The target is a 4Fe-4S dicluster domain-containing protein from Caldiarchaeum subterraneum, and its partner is a 91-residue minibinder.

Target sequence: MEPGSTRNIDVSTWRTSKPVINYENCTNCLICWIYCPEPAILVDSSGKVAIDYMHCKGCGICAAECPRKAIAMEVE

Starting binder: PPPPPVELFAQKENLKNFKSIFLKLVRKEPGDIAKRMIRNFADLARAALELKGILDQFEDLVDMLEQAAEDDVDEDTIDISEEIIDALLQN

Co-folded model of the target and the binder:
């Protein structure tokens, strides 16, 4: 007989969607960085723009403002 | 937060592309968004000017951008931004 075995109450943070970059369309123009309130945009080891998922809050501004439409929001 | 992406920004092709897009967008955005864009641009521009060794020549202009990010973005702010971008493209 024991206590409840579930730890689901520990889930406190969920970003409902996350930005994902399509690198075929990305021109490294950095408009996403300019608009990002955190900012949660960085340069990866290959020299390309990337999302800092540790700091991104999923606001969607970068996807809305990308002039190449290279960023899409995916439901998590 | 991660450092400004100065190495990507300073590449000539990226900077040319950035210039036309940024100047159009910052002009049309409402005040709080325009201030954020100018703050972020000022950080990037200061780092790029320092990398190219010309910050001393343009530091007063960067200081004016940083002030506009706290006060109000206007057409003079946009003109200053363009002058800094042009300096980076020529050096």
């Amino acid at each position: 007989m024991e206590p409840g075995s579930t730890r689901n109450i520990d889930v406190s943070t969920w970003r409902t969607s996350k930005p994902v970059i399509n690198y075929e369309n990305c021109t490294n123009c950095l408009i996403c960085w300019i608009y990002c309130p955190e900012p949660a945009i960085l340069v990866d080891s290959s020299g390309k723009v990337a999302i800092d998922y540790m700091h991104c809050k999923g606001c969607g501004i970068c996807a809305a403002e990308c002039p190449r439409k290279a960023i899409a929001m995916e439901v998590e | 937060p991660p450092p400004p992406p100065v190495e990507l920004f300073a590449q000539k092709e990226n900077l040319k592309n950035f210039k036309s897009i940024f100047l159009k967008l910052v002009r049309k955005e409402p005040g709080d968004i325009a201030k954020r864009m100018i703050r972020n641009f000022a950080d990037l521009a200061r780092a790029a000017l320092e990398l190219k060794g010309i910050l001393d020549q343009f530091e007063d202009l960067v200081d004016m951008l940083e002030q506009a990010a706290e006060d109000d973005v206007d057409e003079d702010t946009i003109d200053i931004s363009e002058e800094i971008i042009d300096a980076l493209l020529q050096n």

The target's site combines helical residues, including I31, W33, I34, Y35 and E65, with loop residues such as C29, L30, C36, P37 and P67. All structures and changes in binding here come from computation, and none has been checked by experiment. Mutations are always in the binder.

Q: What does N to V at position 40, in helix 3, do?

A: It is predicted to be very harmful. N40 lies against the target's W33 and I34 and hydrogen-bonds to their backbone. Valine's side chain cannot form those bonds, which may be why the variant has no reliable binding mode.

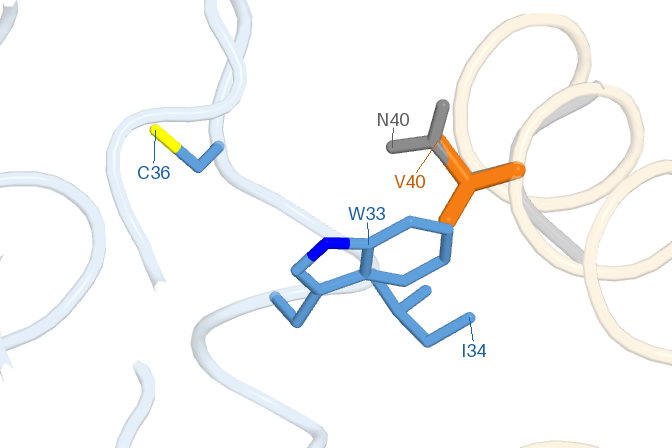
N to V at position 40, overlaid on the earlier pose, with the old side chain gray, the new orange, and target W33, I34 and C36 blue. Dashes in these pictures mark polar contacts in a single prediction; only those that persist from model to model count as bonds in the text.

Q: How about P to M at position 5, F to L at 22, I to W at 33 and R to T at 36?

A: This step is predicted to weaken binding greatly. The original residues touch target L30, W33, I34, Y35 and P37, and the arginine hydrogen-bonds to Y35's backbone. The variant cannot be placed with confidence, and no single mutation can be blamed.

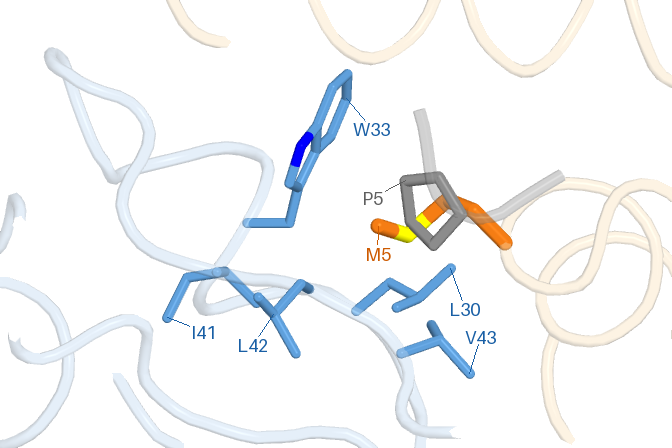
P to M at position 5, near target L30, W33 and V43.

Q: What follows from P to K at position 5, F to M at 18, R to E at 36 and N to Y at 40?

A: The set is predicted to be severely damaging, and no dependable complex emerges. It replaces a ring resting on target I31 and I34 and two side chains that hydrogen-bond to the target's backbone. Any of these losses could matter.

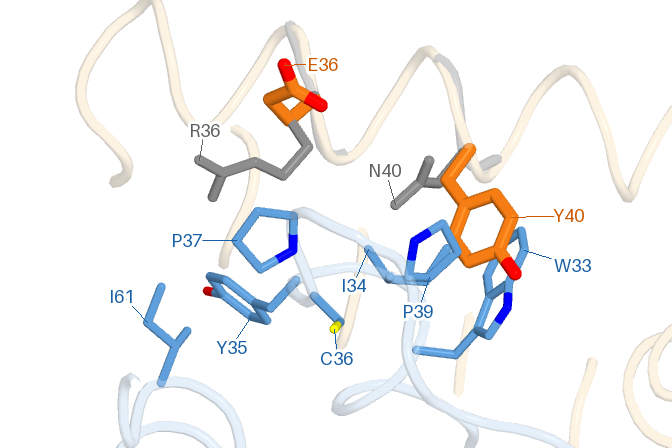
N to Y at position 40 and R to E at 36, overlaid near target W33, I34, Y35 and P37.

Q: And P to N at position 5 alone?

A: It is predicted to be strongly harmful. P5, in the binder's opening loop, sits against target L30 and W33. With asparagine the docking is uncertain, perhaps because this design needs proline's rigid, nonpolar ring.

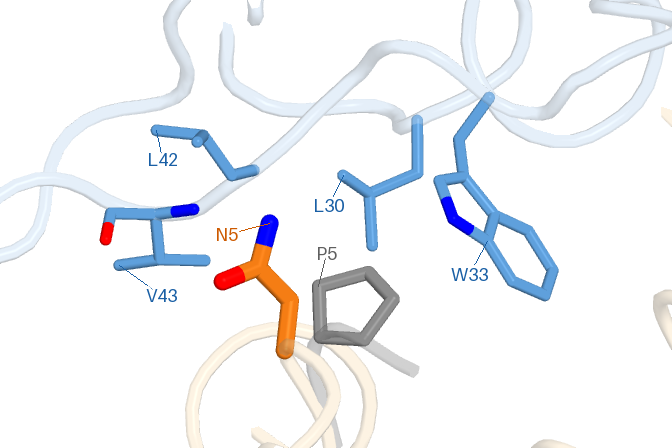
P to N at position 5, overlaid near target L30 and W33.

Q: What happens with P to Q at position 4, in the same loop?

A: Binding is predicted to weaken sharply. Proline rests on target W33, whereas glutamine only grazes target V43. The binder's N40 also loses its hydrogen bond to W33's backbone, suggesting that the loop helps seat helix 3.

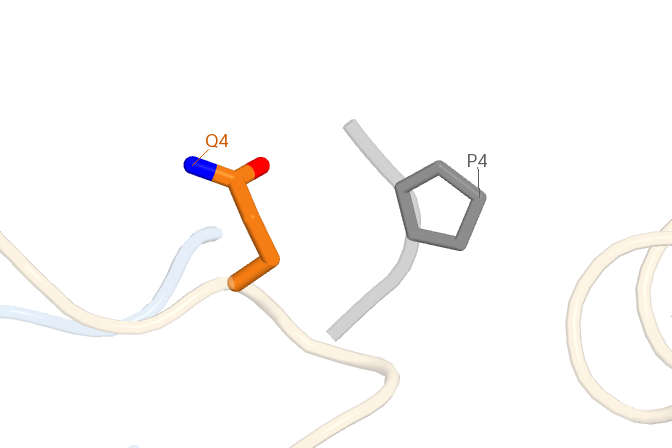
P to Q at position 4, with no target residue close enough to draw.

Q: How does N to L at position 17, in helix 2, fare?

A: It is predicted to be helpful, and the variant becomes the running best. A hydrogen bond to target T27 gives way to packing against T27 and C29. Leucine plausibly buries nonpolar surface without the cost of stripping water from an amide.

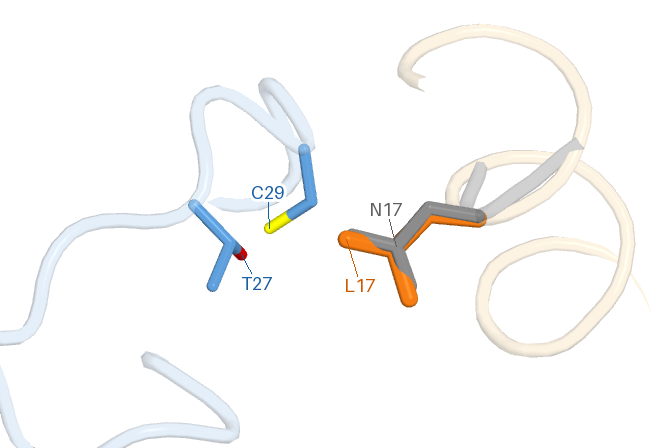
N to L at position 17, beside target T27 and C29.

Q: What of P to N at position 5, L to P at 8 and L to N at 17?

A: Together they are predicted to be very damaging. The step undoes the previous gain and replaces side chains touching target N28, L30, W33, V43 and V49. The resulting pose is too uncertain to interpret.

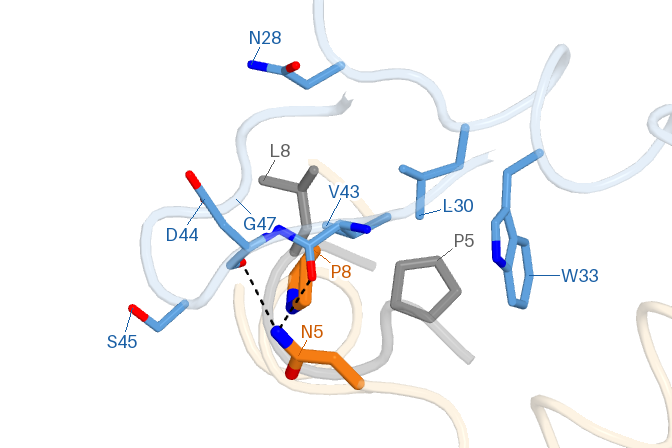
L to P at position 8 and P to N at 5, near target N28, L30, W33 and V43.

Q: What if P to N at position 5 and L to P at 8 come with D to I at 43?

A: This combination is predicted to strengthen binding and is carried forward. N5 moves to target S45, S46 and G47, hydrogen-bonding to S45's backbone, and P8 meets G47. In helix 3, I43 reaches target W33, where aspartate had no lasting contact. The binder's N14 gains hydrogen bonds to target T27, though some packing elsewhere is lost.

The mutations at 5 and 8 thus seem to depend on context. Both L17 and I43 distinguish this variant from the previous one, so neither earns sole credit.

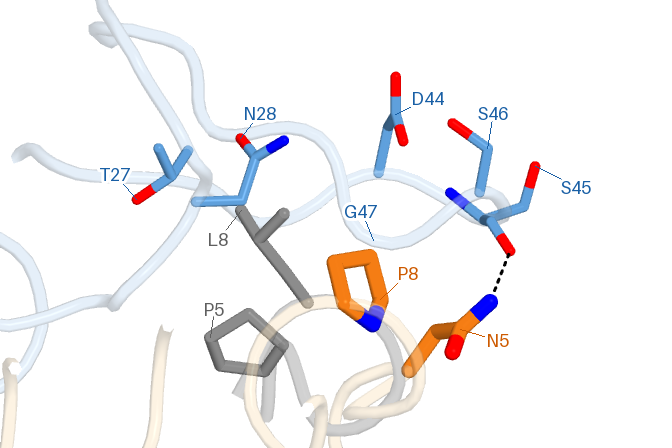
P to N at position 5 and L to P at 8, near target S45, S46 and G47 in the new pose.

Q: What comes of V to A at position 6, I to G at 21, M to I at 37 and A to G at 68?

A: The step is predicted to be advantageous, and all four are kept. Position 21 gives up packing on target I31 and P67, position 37 keeps target Y35 but loses I34, and positions 6 and 68 have no stable contacts. The binder shifts, bringing its P4, F9 and F18 onto target L30, I34 and Y35, respectively, while its N5 leaves target S45 and G47. Smaller side chains may permit this reseating.

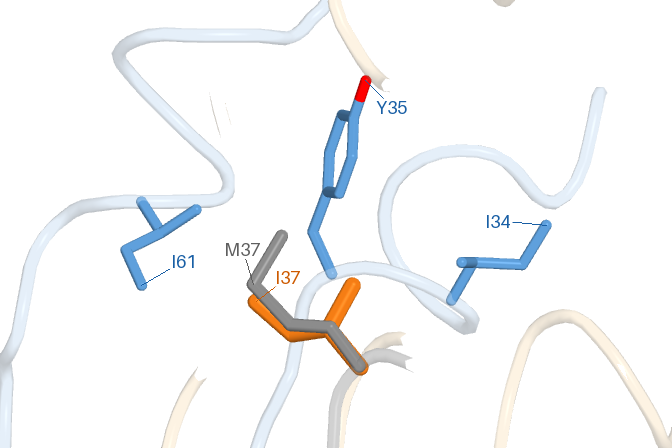
M to I at position 37, near target I34, Y35 and I61 in the new pose.

Q: How about F to T at position 9, E to A at 13, F to M at 18 and F to T at 41?

A: These are predicted to be highly harmful, leaving no trustworthy pose. All three phenylalanines touch target I34, and F18 also covers target I31 and Y35. Dismantling that aromatic cluster is a likely cause.

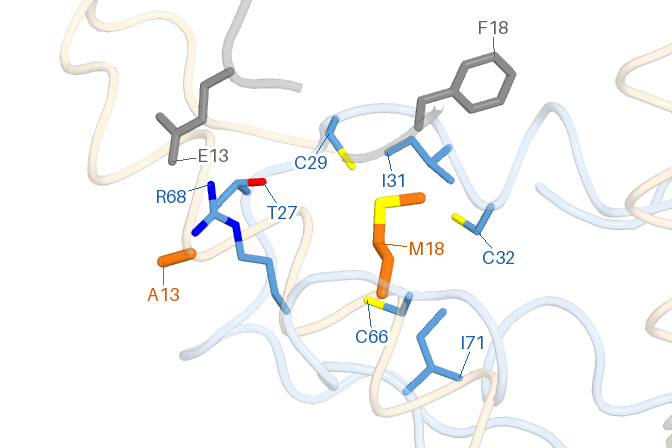
F to M at position 18 and E to A at 13, overlaid near target C29, I31 and R68.

Q: What does E to W at position 13, in helix 2, do?

A: It is predicted to weaken binding substantially. Glutamate only brushes target R68, while tryptophan lies against target C29. The contacts do not explain the loss, though added bulk or the removed charge might.

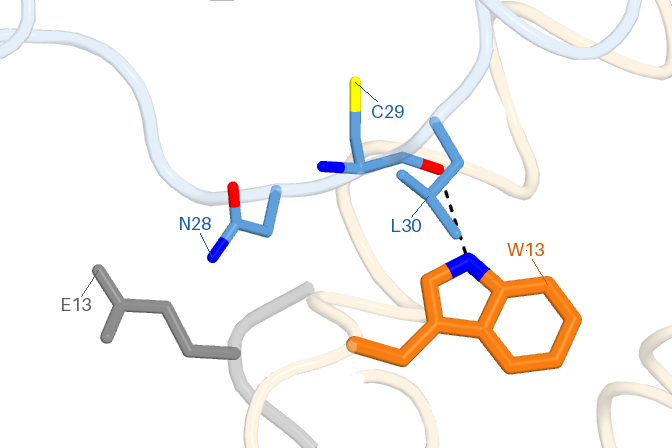
E to W at position 13, near target N28, C29 and L30 in the new pose.

Q: And P to T at position 4, E to V at 13 and L to P at 44?

A: The trio is predicted to be severely damaging, with no convincing complex. P4 and L44 both cover target L30 and W33, and L44 also meets target I34. Proline, lacking a backbone NH, may additionally distort helix 3.

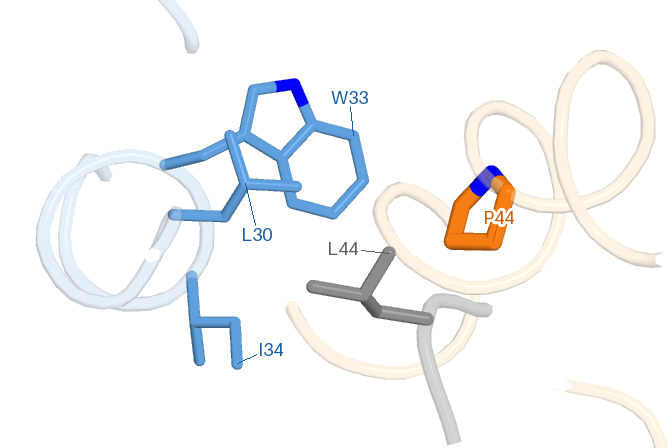
L to P at position 44, overlaid near target L30, W33 and I34.

Q: What is the effect of I to T at position 33, in helix 3?

A: It is predicted to be helpful and joins the running best. Both side chains touch target P37, so the contacts leave the gain unexplained. A smaller, more polar residue may suit this spot.

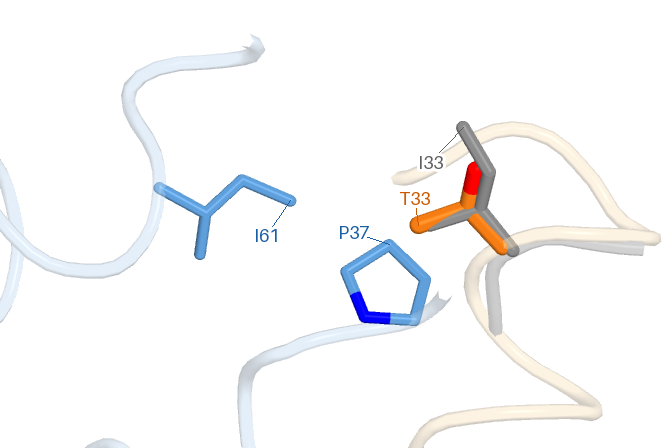
I to T at position 33, beside target P37 and I61.

Q: What results from F to V at position 22, E to T at 29, R to L at 39 and N to D at 40?

A: Binding is predicted to weaken greatly, and the binder's placement becomes unreliable. E29 and R39 have little contact to lose, but F22 covers target I34 and Y35, and N40 hydrogen-bonds to the backbone of target I34 and C36. Charged aspartate cannot donate hydrogen bonds to backbone carbonyls, which may contribute.

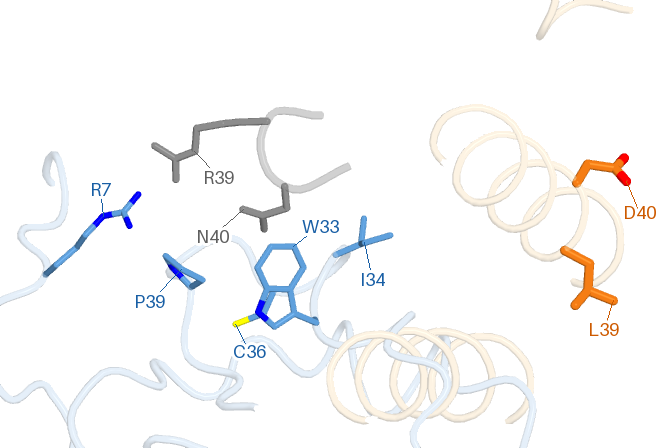
N to D at position 40 and R to L at 39, overlaid near target W33, I34 and C36.

Q: How do P to I at position 4, F to L at 22, L to H at 25 and L to I at 44 fare?

A: They are predicted to be very harmful. H25 gains a hydrogen bond to target E65, but position 4 loses target L30 and V43, position 44 loses target W33, and position 22 keeps only its backbone hydrogen bond to target Y35. The lost packing seems to outweigh the gains.

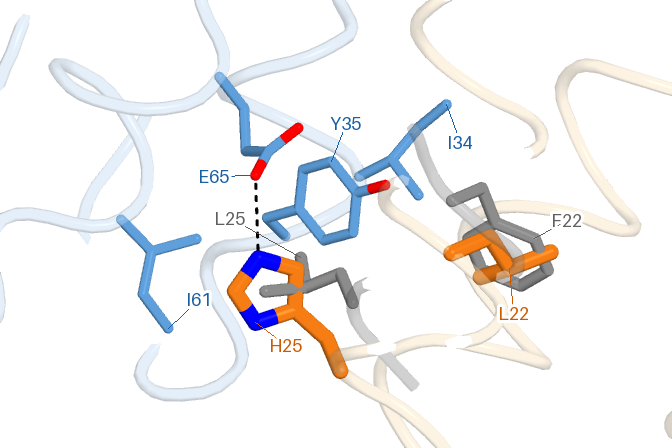
L to H at position 25 and F to L at 22, near target I34, Y35, I61 and E65.

Q: What about L to G at position 25, in helix 2?

A: This is predicted to be strongly damaging. Leucine lies against target Y35 and E65, while glycine makes no lasting contact. Despite some new packing elsewhere, P4 loses target W33 and V43, and F22 loses target I34, suggesting that L25 steadies the wider interface.

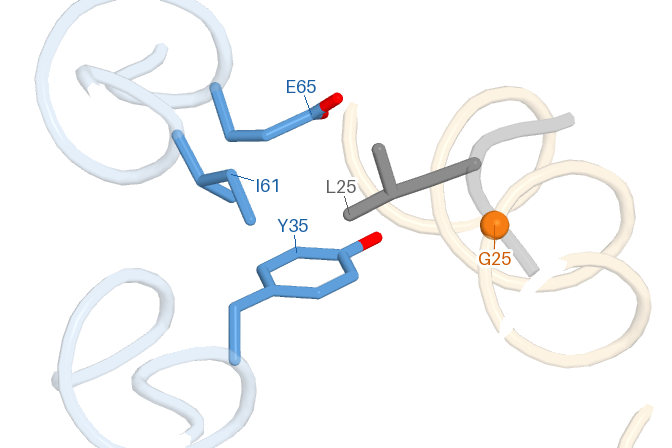
L to G at position 25, near target Y35, I61 and E65.

The best design overall is the one completed by I to T at position 33, and it is predicted to bind far better than the start. It also carries N5, A6, P8, L17, G21, I37, I43 and G68.

Final binder: PPPPNAEPFAQKENLKLFKSGFLKLVRKEPGDTAKRIIRNFAILARAALELKGILDQFEDLVDMLEQGAEDDVDEDTIDISEEIIDALLQN

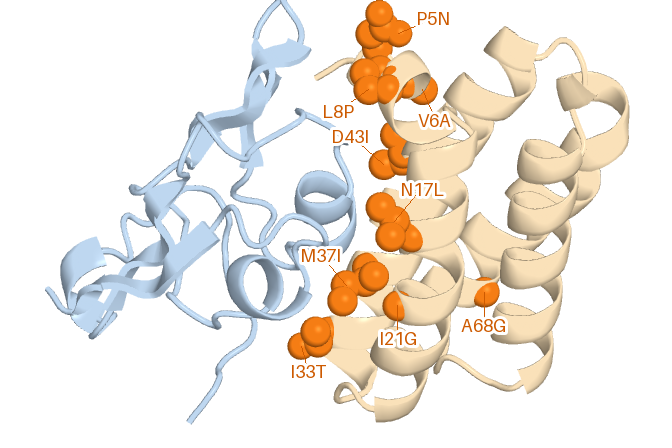
The final complex, with the target pale blue, the binder pale orange and side chains that differ from the start as orange spheres.

The predictions favor a binder that covers the target's L30, I31, W33, I34 and Y35 with well-fitted nonpolar side chains. On the binder, that means proline at 4, phenylalanines at 9, 18, 22 and 41, leucines at 25 and 44, and isoleucines at 37 and 43, although among these only positions 4 and 25 are tested singly. The predictions also favor asparagine at 40 to hydrogen-bond with the target's backbone, leucine at 17, which ends up against target P67, and threonine at 33 beside target P37. They argue against replacing the amide at 40, thinning the aromatic cluster, removing the side chain at 25, or placing glutamine at 4, tryptophan at 13 or, probably, proline at 44.